The target, an ArsR family transcriptional regulator from an unclassified Methylobacterium (possibly just one domain of it): MHKLAPSSLSRLRTLAATGPRFYQISVYMRRLETLGLVVGTGRARPAEDSAEYEITASGRQELIERYGAS

The starting binder, an antibody Fv with a heavy chain (HC) and a light chain (LC): VH: EVQLQQSGPGLVKPSQTLSLTCAISGDSVSSSSSRWNWIRQSPSRGLEWLGRTGYSSKWRNDYAVSVKSRITINPDTSKNQFSLQLNSVTPEDTAVYYCARLGYIDRGDIVYIRLDVWGQGTMVTVSS VL: QAVVTQPASVSGSPGQSITISCTGTSSYNIGDQAISWYQQHPGKAPKLIIYENSKRPSGISYRFSGSKSGNTASLTISGLQAEDEANYYCSSVGLFVSFGGGTKVTVL

This is the structural model for those sequences.
Amino acid sequence: MHKLAPSSLSRLRTLAATGPRFYQISVYMRRLETLGLVVGTGRARPAEDSAEYEITASGRQELIERYGAS
Amino acid sequence: EVQLQQSGPGLVKPSQTLSLTCAISGDSVSSSSSRWNWIRQSPSRGLEWLGRTGYSSKWRNDYAVSVKSRITINPDTSKNQFSLQLNSVTPEDTAVYYCARLGYIDRGDIVYIRLDVWGQGTMVTVSS
Amino acid sequence: QAVVTQPASVSGSPGQSITISCTGTSSYNIGDQAISWYQQHPGKAPKLIIYENSKRPSGISYRFSGSKSGNTASLTISGLQAEDEANYYCSSVGLFVSFGGGTKVTVL
């Protein structure tokens, strides 16, 4: 498991539940992207300084390791 | 106003497939701001999320680990419905089954998600 | 599966306030999660009463309030009434959806 700020982890959980969505480019999203847990889809809203992200297989695995207890 | 109406048989024999349908009114099964879930409830396990389907540029399904090998959730855009199939059932699958909408409230950088609309429930008994 | 713990039952007299806890386990922290609460009367589907730890959907009485501190979320019902007698469940949403075991509220 990676060390993630609560705001990064919240965004990762949201993306897992919702699918792709736009977020403002931020240290939280950069951290997730650097770790390979999310990836940009290629769509952007430059006026809002935002990009569309989606969760990766590694991002899903991170959530399974944290919250996948049965 | 969004409403979910469930249908399907209430009695299933062991080893058979449990099949239920949830009809949606007031929203679309392909809405990019909604996800469509199945949940069940039994005295021994309480409320148990089974999985969901949803569309955002593509269809994506997510399933609970405990049932992943036996479950399929299918959207049907022409009928505005989504279904549950649970294979190889045993008496431990006896429960009230609910469909539910995971709805979004988008506040820009923050999105609130919650199961805000539920179907009426279907009691399914698995018995020989 | 039950990654959050609720008391099995809580009781109170009409007009009093009661609080239901929802605590993550030692290995499952809910401090960074958004918690929802559901009310369920016998024979009925669950009804959303609190989302995002403390927010009420339209139509939900102000007597219901939610909070979260550390690894514990709380639902408070003030001015307890007979119709509040029901089961109450906490829940979190992410890749998976988790529910607590439920708390039966009895109005004495």

The site spanned two helical stretches of the target, around L9 to T18 and R60 to Y67, along with R21 on a strand and the loop at the C-terminus. The HC gathered around A17, T18 and R21, while the LC covered R13, A16, I64 and Y67. Residues are numbered sequentially along each chain, and any without an HC or LC label belong to the target. All structures and binding effects here were computed, not measured.

Step 1, LC V97I, was predicted to be unfavorable for binding. The valine, in CDR-L3, had no steady contact with the target, yet one extra carbon left the variant without a reliable pose. The contacts did not explain why.

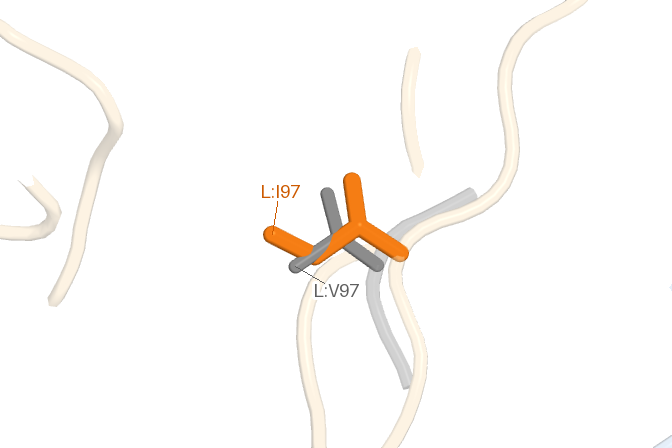
LC V97I, with no target residue near enough to draw; close-ups show the old side chain in gray, the new one in orange and target residues in blue. These views use one predicted model apiece and draw its polar contacts as dashes; some don't hold up in repeat predictions, and the text doesn't count them.

In step 2's HC L102E variant, predicted binding was much weaker than in the running best. The CDR-H3 leucine had only grazed A17, and the glutamate version could not be placed with confidence. An alanine side chain offers a charge nothing to pair with, which may have been the trouble.

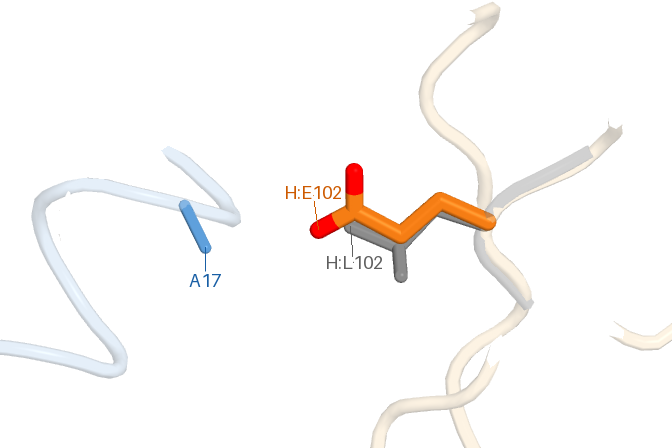
HC L102E near A17, with the variant laid onto the earlier design's pose.

With LC A34P in step 3, the modelled complex seemed about as tightly bound as before. Alanine and proline both just brushed R13 from CDR-L1. The starting design remained the running best.

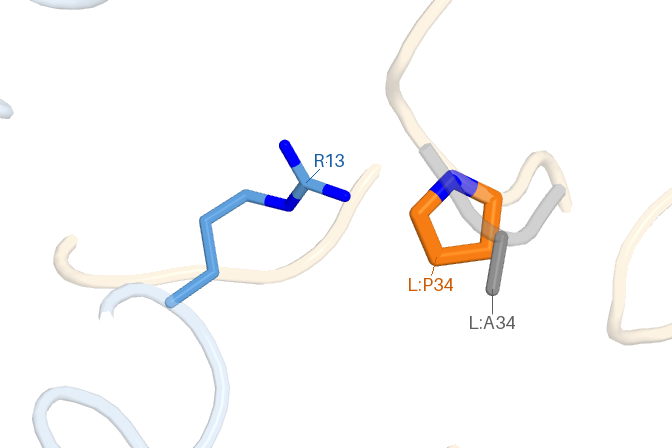
LC A34P beside R13.

Step 4, LC L95F, had a strongly unfavorable predicted effect. This CDR-L3 leucine rested against A16, L63 and I64, a greasy patch shared by the two helices. Phenylalanine is greasy too, but it yielded no dependable pose, perhaps because its broad, flat ring fitted the space poorly.

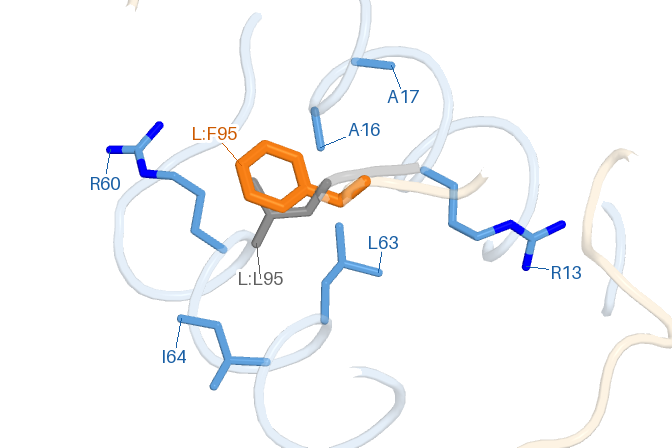
LC L95F laid onto the earlier design's pose, among R13, A16, A17, R60, L63 and I64.

In the LC L95M variant of step 5, computed binding was far weaker than in the running best. Methionine is close to leucine in size but unbranched and more flexible, and it too left the pose uncertain. That suggested the patch around A16 and I64 was selective for shape as well as hydrophobicity.

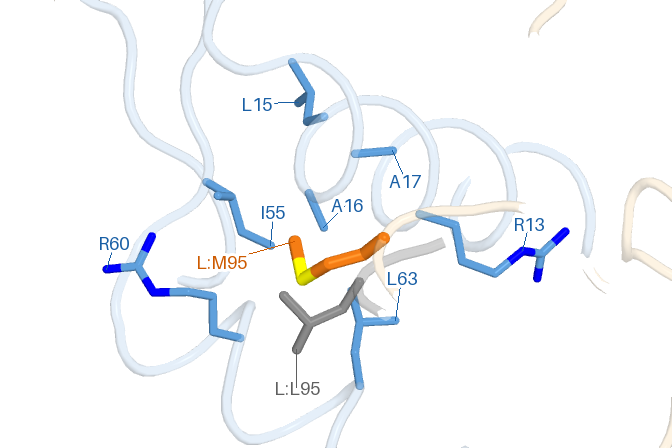
LC L95M laid onto the earlier design's pose, with nearby residues including A16, R60 and L63.

With HC L102Y in step 6, the predicted complex seemed much more loosely bound. The light touch on A17 again gave way to an unresolved pose. Since tyrosine is uncharged, charge could not be the whole story here. The leucine may have helped support its own loop in a way neither replacement could.

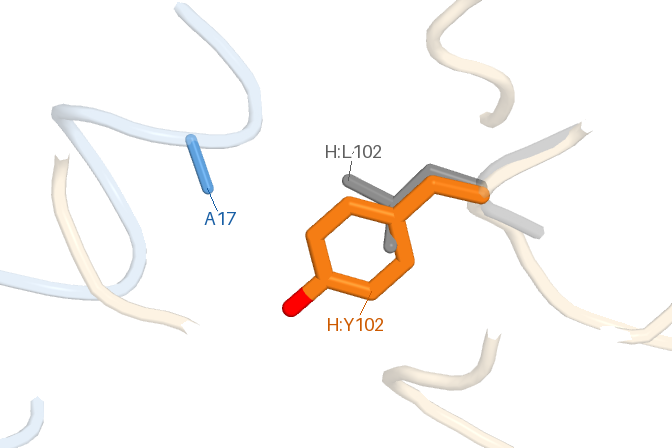
HC L102Y near A17, superposed on the earlier design's pose.

Step 7, HC S56Y, came out as highly unfavorable for predicted binding. The small CDR-H2 serine had skimmed T18 and P20, and no trustworthy pose emerged with tyrosine. There may have been too little room for a ring against that target loop.

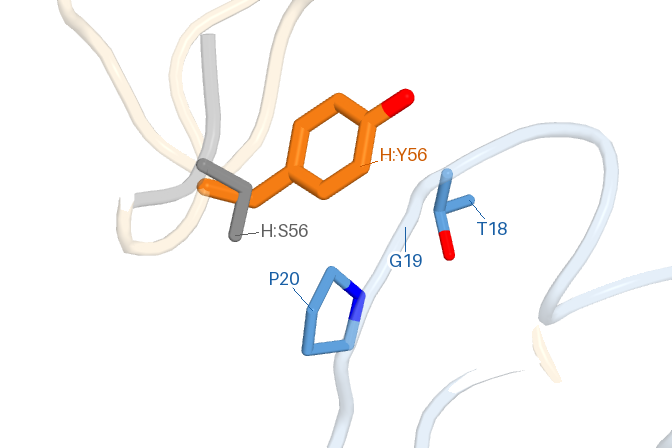
HC S56Y next to T18, G19 and P20.

In step 8's HC Y104E variant, predicted binding was much stronger than in the running best. The CDR-H3 tyrosine had leaned on T18 and hydrogen-bonded to its backbone. Glutamate gave up that bond but kept the packing and formed a salt bridge with R21, which HC D106 already engaged. Elsewhere, LC F96 gained contact with S70 and HC D109 lost its salt bridge to R11. The extra negative charge beside R21 plausibly outweighed the losses, and this variant became the running best.

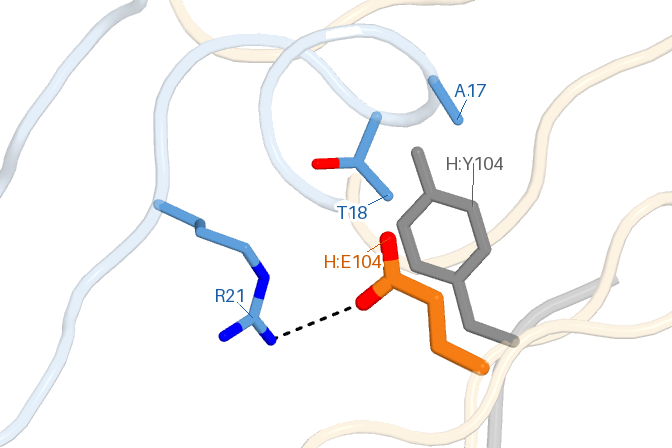
HC Y104E with A17, T18 and R21.

With HC L102E tried again in step 9, now alongside HC E104, the modelled complex seemed far more loosely bound. Once more, the leucine's faint contact with A17 was traded for no reliable pose. Glutamate had suited a spot within reach of an arginine, but the benefit did not transfer two residues along the loop.

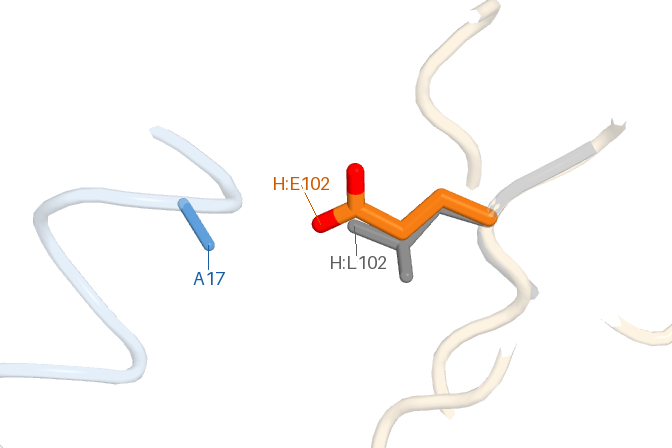
HC L102E by A17, overlaid on the earlier design's pose.

Step 10, LC L95V, was computed to be very unfavorable for binding. In the running best, the leucine lay against A16, R60 and I64. The shorter valine packed only against L63, and neighboring LC F96 lost S70. With a ring, a flexible chain and a shorter branch all faring badly, leucine's particular reach and shape looked important.

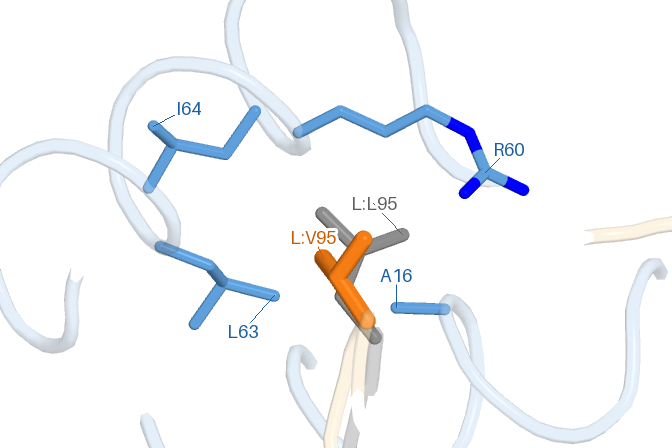
LC L95V among A16, R60, L63 and I64.

In the LC D32N variant of step 11, predicted binding was much weaker than in the running best. The CDR-L1 aspartate had been touching L9, making a backbone hydrogen bond to R13 and hydrogen-bonding to Y67. Asparagine has nearly the same shape, yet it produced no convincing pose. The negative charge probably mattered, as a good acceptor for the tyrosine hydroxyl and a complement to the nearby arginine.

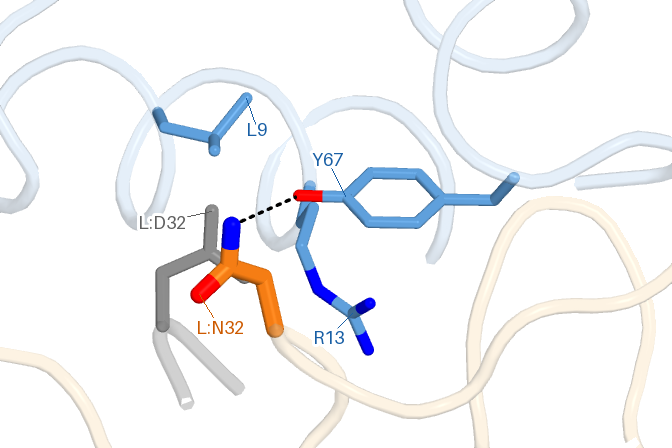
LC D32N with L9, R13 and Y67.

With LC A34P revisited in step 12, the modelled complex seemed more tightly bound, and the swap was carried forward. Proline still only brushed R13, but LC D32 now packed against Y67, while HC R35 came close to the similarly charged R21. Proline restricts the backbone and may have steadied CDR-L1. The same swap had been neutral before HC Y104E, so its benefit appeared to depend on context.

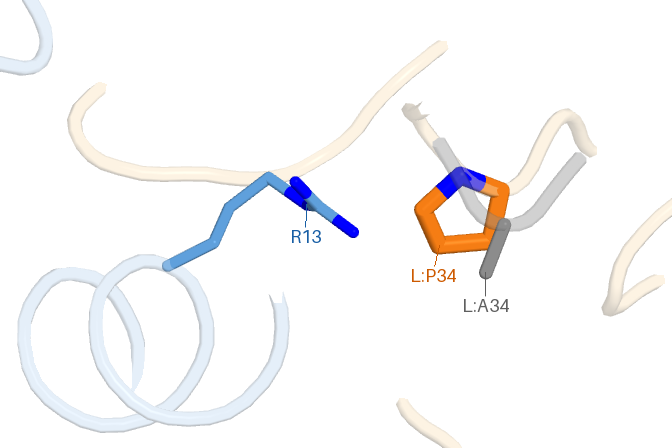
LC A34P next to R13.

Step 13, LC S27R, was favorable for predicted binding and joined the running best. The CDR-L1 serine had been in glancing contact with Y67 and G68, and the arginine merely grazed R66, an unlikely partner for another positive charge. Next door, however, LC Y28 gained packing against R66 and G68. The improvement may therefore have been indirect, through better seating of that tyrosine.

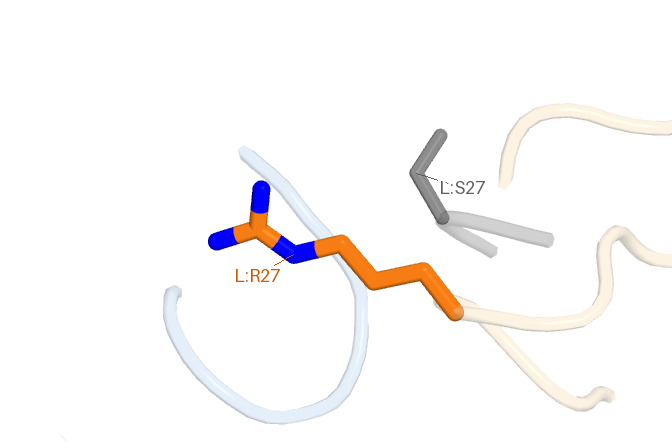
LC S27R, with no target residue close enough to be drawn.

In step 14's HC R60L variant, computed binding was about as strong as in the running best. The CDR-H2 arginine had sat near the target's own R60, a potentially repulsive pairing. Leucine removed that charge but made only slight contact with G19 and P20. The repulsion had apparently cost little, and the swap was not kept.

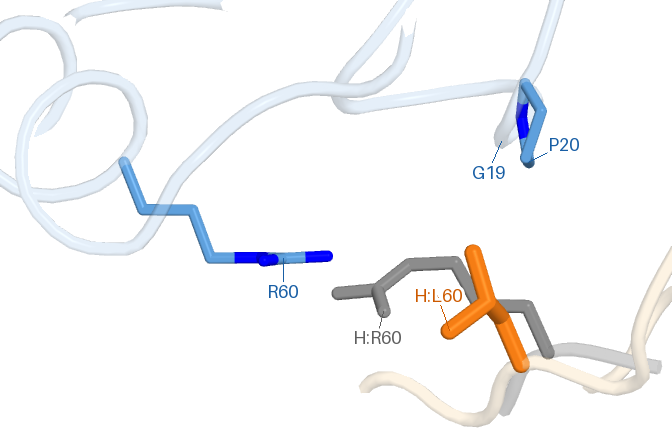
HC R60L with the target's G19, P20 and R60.

With LC F96L in step 15, the predicted complex seemed much more loosely bound. Both side chains lay against A69 and S70 from CDR-L3, so the contacts alone did not account for the drop. The aromatic ring may have covered the target's tail more fully than leucine could.

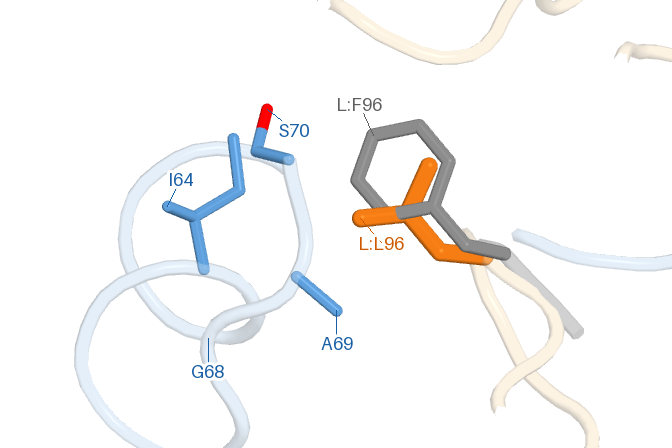
LC F96L with I64, G68, A69 and S70.

Step 16, LC Q33R, was strongly unfavorable for predicted binding. The CDR-L1 glutamine had nestled against Y67, and the arginine variant found no secure pose. A longer, positive side chain close to R13 could have brought both crowding and repulsion.

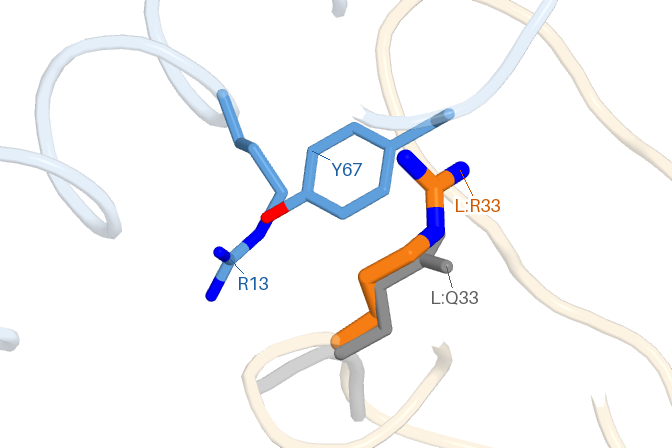
LC Q33R near R13 and Y67, with the variant laid onto the earlier design's pose.

The best design overall was the one from step 13, carrying HC Y104E, LC A34P and LC S27R. It had a confidently modelled interface and was predicted to bind far better than the start.

Its sequence: VH: EVQLQQSGPGLVKPSQTLSLTCAISGDSVSSSSSRWNWIRQSPSRGLEWLGRTGYSSKWRNDYAVSVKSRITINPDTSKNQFSLQLNSVTPEDTAVYYCARLGEIDRGDIVYIRLDVWGQGTMVTVSS VL: QAVVTQPASVSGSPGQSITISCTGTSRYNIGDQPISWYQQHPGKAPKLIIYENSKRPSGISYRFSGSKSGNTASLTISGLQAEDEANYYCSSVGLFVSFGGGTKVTVL

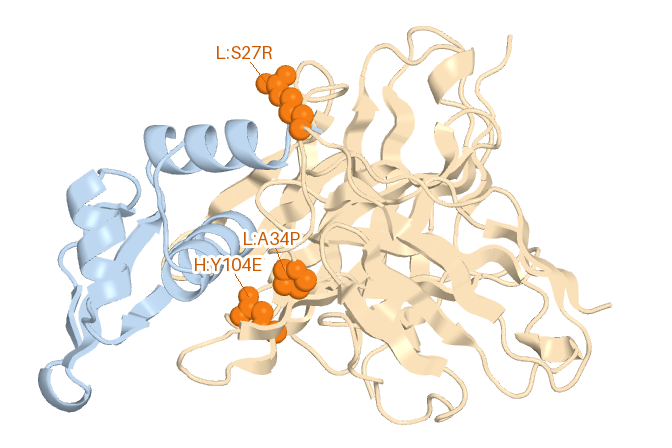
The whole final complex, with the target in pale blue, the binder in pale orange and the side chains that differ from the start as orange spheres.

For this target, the predictions favored acidic side chains beside R21, supplied by HC E104 and HC D106, and an aspartate at LC 32 near R13 and Y67. They favored leucine at LC 95 against A16 and I64, phenylalanine at LC 96 over the target's tail, and glutamine at LC 33 against Y67. Proline at LC 34 and arginine at LC 27 seemed to help through their neighbors, the proline only once HC E104 was present.

Other modelled contacts went untested: HC R35 and HC R52 held the target backbone from A16 to T18, HC V111 rested on T14 and R21, and HC K58 paired with E54. The predictions argued against bulk at HC 56, positive charge at LC 33, and losing the charge at LC 32. They also argued against treating lightly engaged residues such as HC L102 and LC V97 as free to change, or assuming that one hydrophobic side chain could stand in for another.